The target is the bacterial [ribosomal protein bS18]-alanine N-acetyltransferase: MDKLVIRDMGEEDILEVVNIEQVSFSTPWSEQSFLRELYRKYSIMKVAVFRDKIIGYICADYKFHEACILNLAVHPDYRRRGVATILMNNVINELKNRGCVFLYLKVRFSNTGAKEFYKRFGFKTESIRKKYYSNPDEDALVMMGRL

The starting binder is an antibody Fv: VH: EVQLQQSGAELVKPGASVKLSCTASGFTFTSAVIHWVKQRPEQGLEWIGRILPRLGSIKYDPKFQGKATITADTSSNTAYLQLSSLTSEDTAVYYCARLGHRPYWGQGTTLTVSS VL: DIVLTQSQKFMSTSVGDRVSVTCKASQNVNSRFAWYQQKPGQSPKALIYSASLRHSGVPDRFTGSGSGTDFTLTISNVQSEDLAEYFCQQSKSLPFTFGGGTKLEIK

Backbone model:
């Protein structure tokens, strides 16, 4: 992945991010949601850029010693698992530097691929949130990792 | 090549209005965020506001609320800055720009407000 | 508003020297930070964006460093064409703001 750059997300990135979001999730965040998260005080918003094209992004927030991955996606045409790993490692390192100890996330209960991906980072099942997702209605699996 | 081509210099009287233009080429206009910046020798660079043409979303620095009106025409790939109730304080060079990732600036439009 | 302070209003140097222009932000801007060069009668030209990424066509002698609140533009092997004013800019929070500028004179 030579020439892959991880950098802070800005307003100028939002359309490309939303285009990936819309093909990645059945209940995608809106452009306005990304804009609001971009300006939240304790958010980490990163893009992965390859040959001037945004091919992935990760959104996280943190509070005291806890943090949450809010969103993570990679452009379908860049199915190399290395991109999501690079994004995750980048955010994990930043969260560690900020003193965070616990990292949480939610995935659709049926999303086996995402569960296996997060297990590689040491995440384990913490709890279930009943009917957290819609379209279709589905429980969320809450996973937790130690940083 | 990314280009932001701005309209020519303007000489206007106090109290009038003026509309400056910025035509984009070399990138997808609807995917961009177009910013406007004012420059005066003693005051430096001041951000006026920006538009996301795709959304019609506009933000202004409070100092320019009521002075500046930013619009865009996606059919002509052109952003506009309208300045109203002109005074000598509005005499400046005005730039349109893309900012943040890989910034690009237009050549500037000199506005002179004089009796 | 985030205030950007360039404490060096004027700097004088010689061809071949190394010079550093500094900029301090009043609040953390992460790496949402750019450096511009402006020559008399011209529009600003981007040198560095995202704190350390060089804009296309910008010579390797221009290097950006820093994150958070303290940022530096380093010009190594200064050339006569580097005579210009240098501005910092943050793009973390609206309104975007600029530093007051540093005028570099080449002896």
């Amino acid at each position: 992945m030579d020439k892959l750059v991880i950098r802070d997300m800005g307003e100028e990135d939002i359309l490309e991010v939303v285009n990936i979001e819309q093909v990645s999730f059945s209940t995608p965040w809106s452009e306005q949601s990304f804009l609001r998260e971009l300006y939240r005080k304790y958010s980490i918003m990163k893009v992965a850029v390859f040959r001037d094209k945004i091919i992935g992004y990760i959104c996280a927030d943190y509070k005291f010693h806890e943090a949450c991955i809010l969103n993570l996606a990679v452009h379908p045409d860049y199915r190399r698992r290395g991109v999501a790993t690079i994004l995750m490692n980048n955010v994990i390192n930043e969260l560690k530097n900020r003193g965070c100890v616990f990292l949480y996330l939610k995935v659709r209960f049926s999303n086996t691929g995402a569960k296996e991906f997060y297990k590689r980072f040491g995440f384990k099942t913490e709890s279930i949130r009943k009917k957290y997702y819609s379209n279709p209605d589905e429980d969320a699996l809450v996973m937790m990792g130690r940083l | 090549e990314v280009q932001l081509q701005q309209s020519g210099a303007e000489l206007v009287k106090p109290g009038a209005s003026v509309k400056l233009s910025c035509t984009a080429s070399g990138f997808t206009f609807t995917s961009a965020v177009i910013h406007w910046v004012k420059q005066r020798p003693e005051q430096g660079l001041e951000w006026i506001g920006r538009i996301l043409p795709r959304l019609g979303s506009i933000k202004y620095d409070p100092k320019f609320q009521g002075k500046a009106t930013i619009t865009a025409d996606t059919s002509s790939n052109t952003a506009y800055l309208q300045l109203s109730s002109l005074t000598s304080e509005d005499t400046a060079v005005y730039y349109c720009a893309r900012l943040g990732h890989r910034p690009y600036w237009g050549q500037g439009t000199t506005l002179t407000v004089s009796s | 508003d985030i205030v950007l302070t360039q404490s060096q209003k004027f700097m004088s140097t010689s061809v071949g020297d190394r010079v550093s222009v500094t900029c301090k932000a009043s609040q953390n801007v992460n790496s949402r930070f750019a450096w511009y060069q402006q020559k008399p009668g011209q529009s600003p030209k981007a040198l560095i964006y995202s704190a350390s990424l060089r804009h296309s066509g910008v010579p390797d002698r221009f290097t950006g460093s820093g994150s958070g609140t303290d940022f530096t533009l380093t010009i190594s092997n200064v050339q006569s064409e580097d005579l210009a004013e240098y501005f910092c800019q943050q793009s973390k929070s609206l309104p975007f703001t600029f530093g007051g500028g540093t005028k570099l004179e080449i002896k």

The site on the target combines acidic residues (D8, E11, E12, E31), hydrophobic ones (L15, L35, L38, Y39) and basic ones (R7, R40, K41, R98). Numbering is sequential along each chain rather than by an antibody scheme. All structures and effects described here are computed predictions, with no experiment behind them. Each candidate is built on the running best, initially the starting binder.

The first candidate pairs light-chain R32Y and L94N. The arginine lies against target D8 and forms a salt bridge with E12, while the leucine rests on target Y39. Status of the pair: predicted affinity diminished versus the running best. The tyrosine hydrogen-bonds to the target M9 backbone, but the salt bridge and the leucine's contact disappear, as does a bond from the heavy-chain H101 backbone to target E12. Either swap could be responsible.

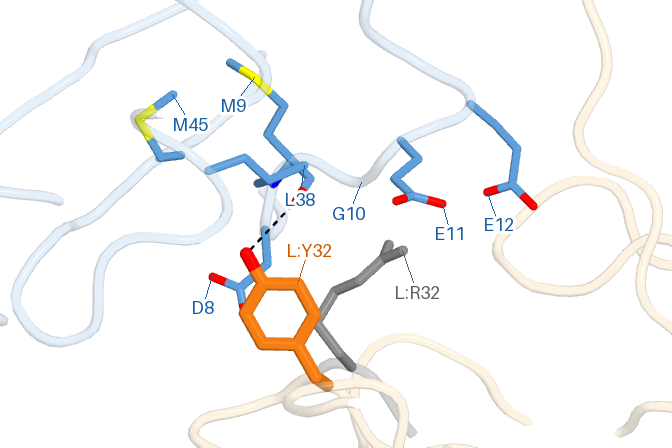
Light-chain R32Y near target D8, M9 and E12, with the old side chain gray, the new one orange and target residues blue. Throughout, dashed lines are the polar contacts of just the one model drawn; a bond that most other predictions lack is treated as absent in the text.

Heavy-chain H101Y replaces a CDR-H3 histidine that contacts and hydrogen-bonds to target R7 and E12. Taken alone, the variant is predicted to bind about as tightly as the running best, which stays in place. Tyrosine keeps the packing and the backbone bond to E12, and trades the R7 bond for one to target D52, apparently an even exchange.

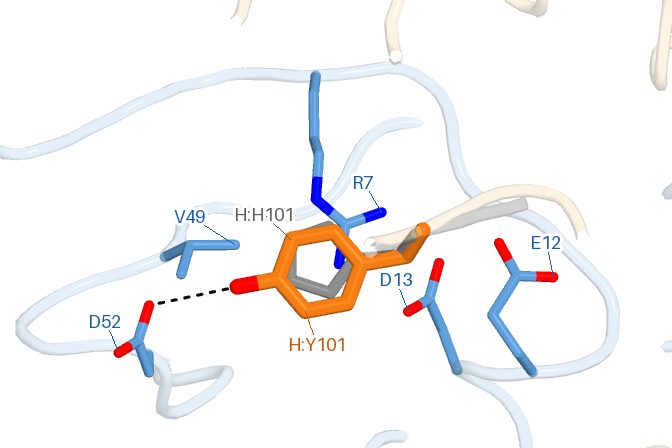
Heavy-chain H101Y beside target R7, E12 and D52.

Heavy-chain G100R and R102K alter a glycine that grazes target E12 and an arginine salt-bridged to target D52. In comparison to the running best, this binder shows a large loss of predicted affinity. The new arginine pairs with E12, but the lysine finds no lasting partner and heavy-chain H101 loses its hold on E12. A bulky residue in place of glycine may disturb the loop.

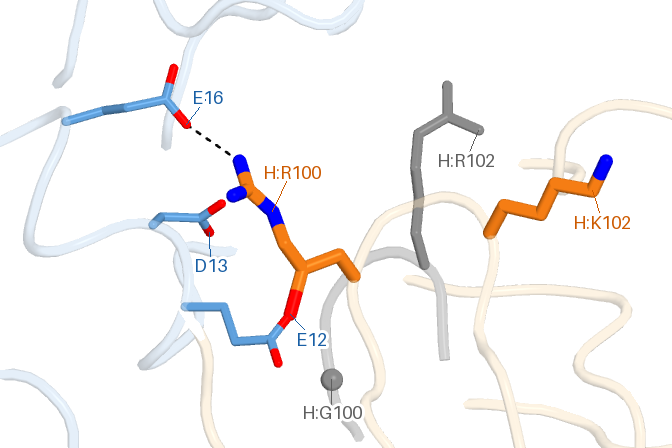
Heavy-chain G100R and R102K near target E12, D13 and E16, with the old binder laid onto the new pose.

Heavy-chain L55M changes a CDR-H2 leucine resting on target E31. Status of L55M: predicted affinity retained from the running best. Methionine also reaches target Q32 and L35, but the wider contact brings no evident benefit and the swap is not kept.

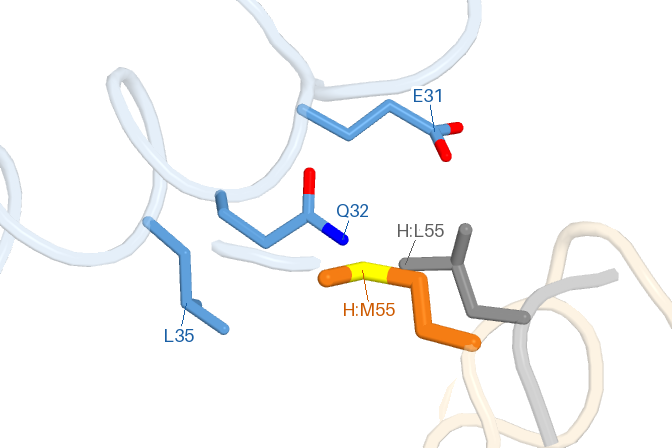
Heavy-chain L55M with target E31, Q32 and L35.

Heavy-chain L55P replaces that same leucine, alongside heavy-chain L99F at a position that only brushes target E12. Taken together, the swaps are expected to bind the target less tightly than the running best. Proline makes only glancing contact with target E31 and Q32, phenylalanine adds none, and heavy-chain R54 leaves target L15. Proline's rigid backbone may reshape CDR-H2, though its effect is not isolated.

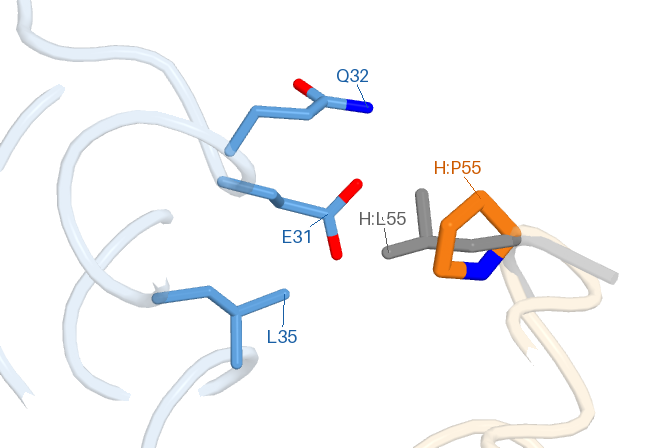
Heavy-chain L55P with target E31, Q32 and L35.

Heavy-chain R54G and G100S replace an arginine that lies on target L15 and pairs with E31, and the glycine near target E12. Compared with the running best, the binder shows a loss of computed affinity. Neither new residue holds a contact, and heavy-chain H101 again lets go of E12, so the cost could arise in either loop.

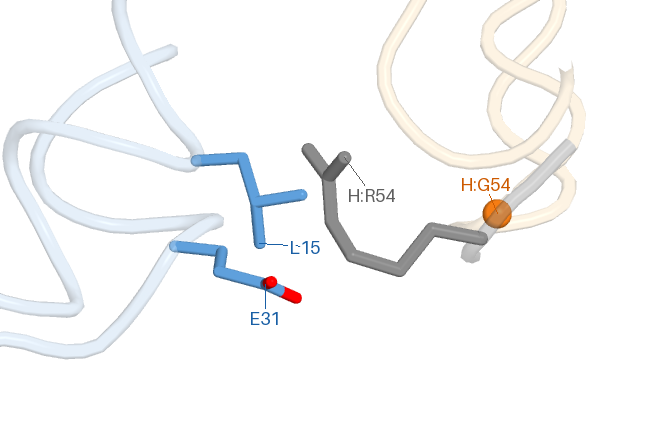
Heavy-chain R54G near target L15 and E31.

Heavy-chain R102M puts a neutral side chain in place of the arginine salt-bridged to target D52. Status of R102M: predicted affinity improved over the running best, and the swap is carried forward. Methionine has no stable target contact, but heavy-chain H101 gains a hydrogen bond to target E12. Light-chain R32 gives up its E12 salt bridge and its closeness to the like-charged target R7, bonding through its backbone to target D8 and settling against L38. The benefit therefore seems indirect.

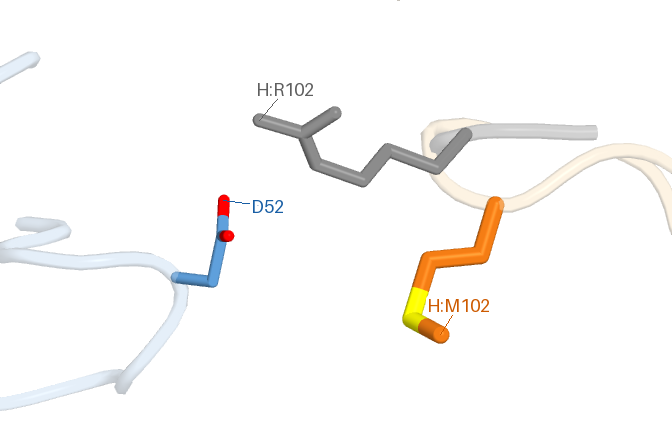
Heavy-chain R102M with target D52.

Light-chain S93A removes a hydroxyl from a CDR-L3 residue that skims target Y39. Taken alone, the variant is modelled to bind about as tightly as the running best and is set aside. Alanine skims Y39 too, suggesting that the hydroxyl contributes little.

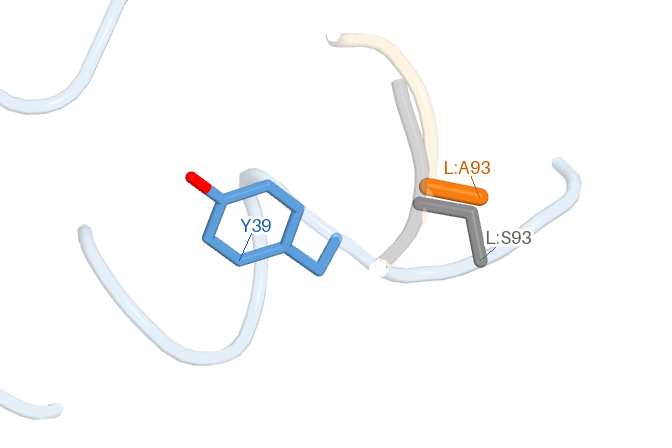
Light-chain S93A beside target Y39.

Light-chain N30T changes a CDR-L1 asparagine that hydrogen-bonds to target R98 and the S43 backbone. In comparison to the running best, the binder shows a loss of predicted affinity. Threonine makes neither bond and only grazes target D8 and R98, probably because its short, branched side chain lacks the reach.

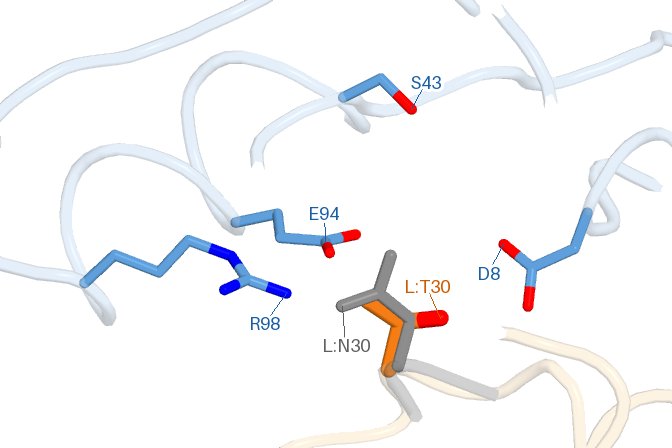
Light-chain N30T among target D8, S43 and R98.

Heavy-chain R54S and H101S shrink the arginine on target L15 and E31 and the histidine on target R7 and E12. Status of the pair: computed affinity retained, with the running best unchanged. Heavy-chain S54 just brushes L15, while heavy-chain S101 keeps only the backbone bond to E12. The contacts do not explain why so much can be lost at no clear cost.

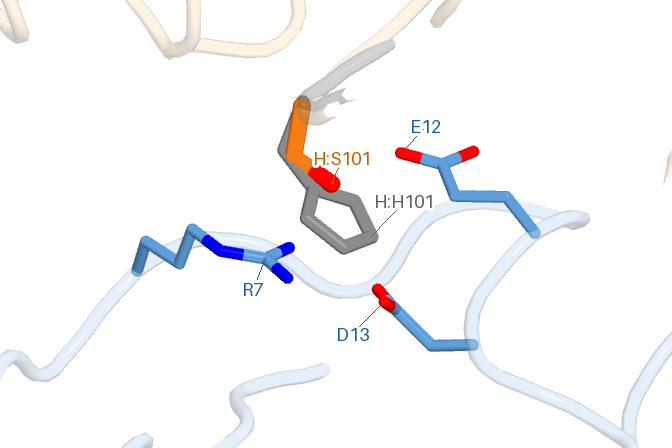
Heavy-chain H101S near target R7, E12 and D13.

Heavy-chain S57D, at a position with no regular target contact, comes with light-chain N30Q, at the asparagine bonded to target S43 and R98. Taken as a whole, the variant is predicted to bind more tightly than the running best, and both swaps are carried forward. Glutamine keeps the S43 backbone bond, light-chain N28 takes over R98, and light-chain S50 meets target R7. The aspartate has no steady partner. The longer amide may let its neighbours settle better, but neither swap can be credited separately.

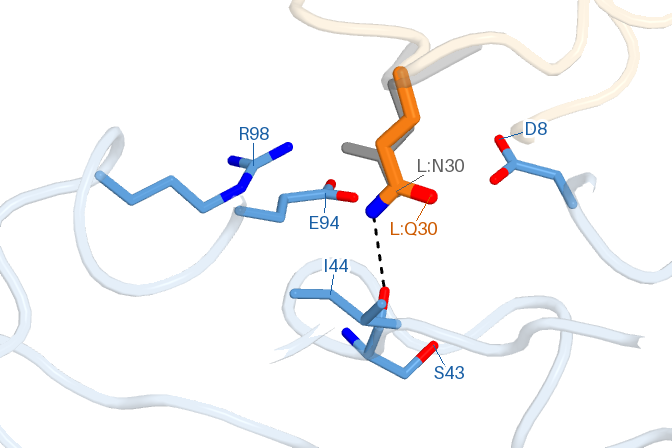
Light-chain N30Q among target D8, S43 and R98.

Light-chain K92R and S93A change a lysine bonded to the backbone of target R40 and K41, and the serine skimming target Y39. Relative to the running best, the binder shows essentially no change in predicted affinity and is not adopted. Arginine bonds to the backbone of target L38, Y39 and R40, and alanine stays marginal. Either basic side chain seems to suit this stretch of backbone.

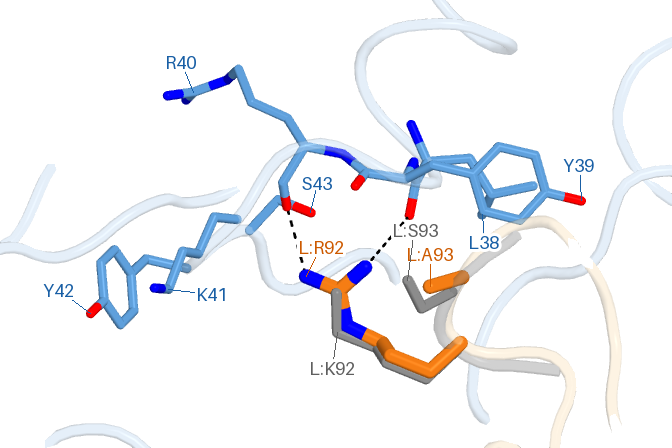
Light-chain K92R and S93A along target L38, Y39, R40 and K41.

Light-chain R32Y now appears by itself, replacing an arginine that contacts and hydrogen-bonds to target D8 and L38. Status of R32Y: predicted affinity diminished versus the running best. Tyrosine lies against target D8, M9 and L38 and bonds to the M9 backbone, but the earlier hydrogen bonds are gone. A flexible arginine seems to fit here better than a rigid ring, consistent with the first candidate.

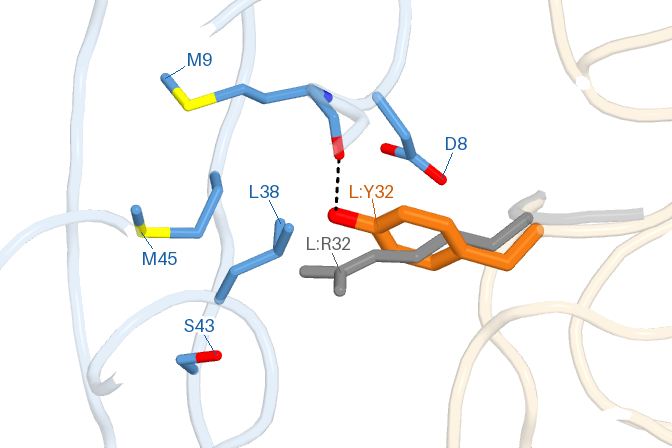
Light-chain R32Y among target D8, M9 and L38.

Heavy-chain R54Y and M102R replace the arginine on target L15 and E31 and the methionine that has no steady contact. Taken as a pair, they give a variant expected to bind less tightly than the running best. Tyrosine touches L15 and E31 without a salt bridge. The restored arginine pairs with target D52, while heavy-chain H101 loses a bond to target E12 and light-chain R32 loses its bonds to target D8 and L38. Undoing R102M plausibly explains some of the loss, though the tyrosine may contribute.

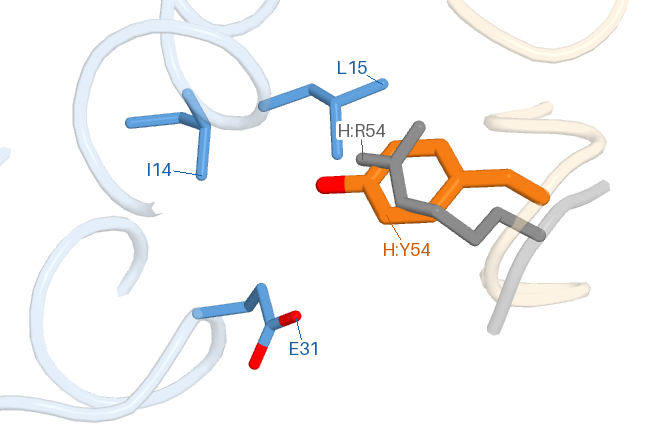
Heavy-chain R54Y near target I14, L15 and E31.

Light-chain K92R, now by itself, replaces the lysine bonded to the backbone of target R40 and K41. In comparison to the running best, the binder shows no real change in modelled affinity, so lysine stays. Arginine bonds to the backbone of target L38 and R40, apparently an equivalent arrangement.

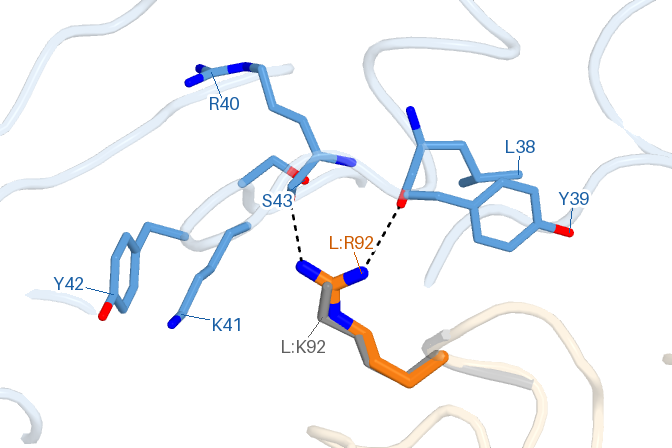
Light-chain K92R along target L38, R40 and K41.

Light-chain S93A returns on the current background, where the serine still grazes target Y39. Status of S93A: predicted affinity retained from the running best, which keeps its serine. Alanine makes the same faint contact, again suggesting a minor position.

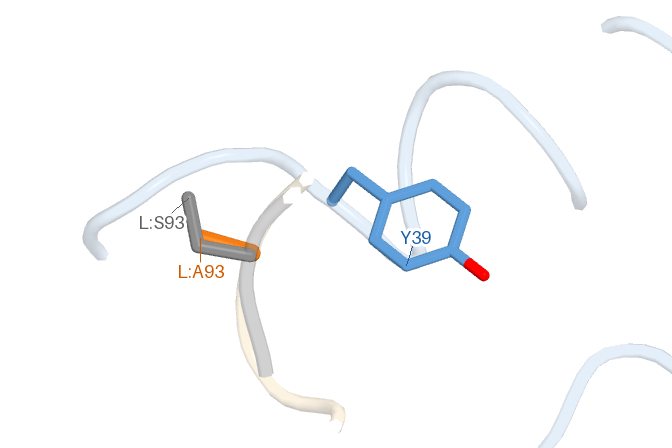
Light-chain S93A next to target Y39.

Heavy-chain L52I and R54Y alter the leucine resting on target L35 and the arginine on target L15 and E31. Taken as a whole, this variant is predicted to bind far less tightly than the running best. The binder shifts on the target, neither new residue holds a contact, and bonds to target E12 and D8 are lost elsewhere. Isoleucine's branching near the backbone may fit poorly, but the swap is seen only alongside the tyrosine.

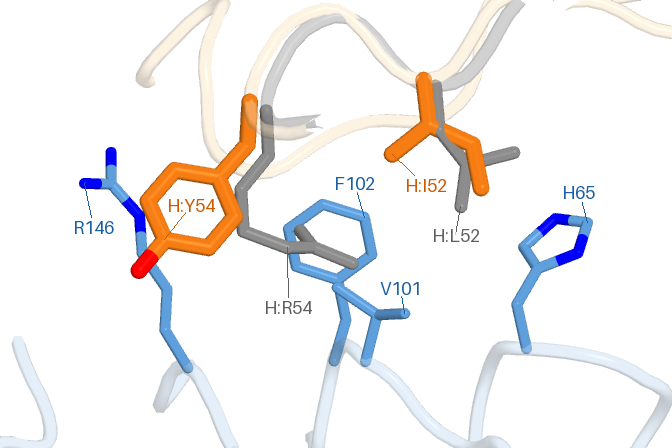
Heavy-chain L52I and R54Y with target H65, V101, F102 and R146, the old binder laid onto the new pose.

The best design carries heavy-chain S57D and R102M and light-chain N30Q: VH: EVQLQQSGAELVKPGASVKLSCTASGFTFTSAVIHWVKQRPEQGLEWIGRILPRLGDIKYDPKFQGKATITADTSSNTAYLQLSSLTSEDTAVYYCARLGHMPYWGQGTTLTVSS VL: DIVLTQSQKFMSTSVGDRVSVTCKASQNVQSRFAWYQQKPGQSPKALIYSASLRHSGVPDRFTGSGSGTDFTLTISNVQSEDLAEYFCQQSKSLPFTFGGGTKLEIK

It is predicted to bind far better than the starting binder, with a confidently modelled interface.

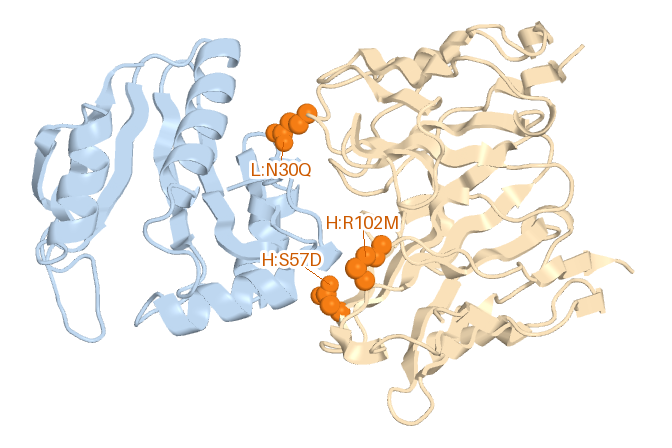
The final complex, with the target pale blue, the binder pale orange and side chains that differ from the start as orange spheres.

On the heavy chain, the predictions favor a CDR-H3 that keeps the backbone of position 101 bonded to target E12, as histidine, tyrosine and serine all can, and methionine over arginine at 102. The modelled interface also uses heavy-chain R50 to pair with target E11 and heavy-chain L52 to cover target L35. Heavy-chain position 55 accepts leucine or methionine, and the salt bridge from heavy-chain R54 appears dispensable in at least one combination.

On the light chain, they favor arginine at 32 against target D8 and L38, an amide at 30 that reaches the target S43 backbone, and lysine or arginine at 92 for the backbone around target R40. Hydrophobic light-chain L94 and F96 cover target Y39.

The predictions disfavor light-chain R32Y and N30T. With less certainty, since these come only in pairs, they also disfavor replacing heavy-chain G100, heavy-chain L55P with L99F, and heavy-chain L52I with R54Y. An added salt bridge or wider contact does not by itself raise predicted affinity here, so each swap is best judged together with its effect on the neighbouring loops.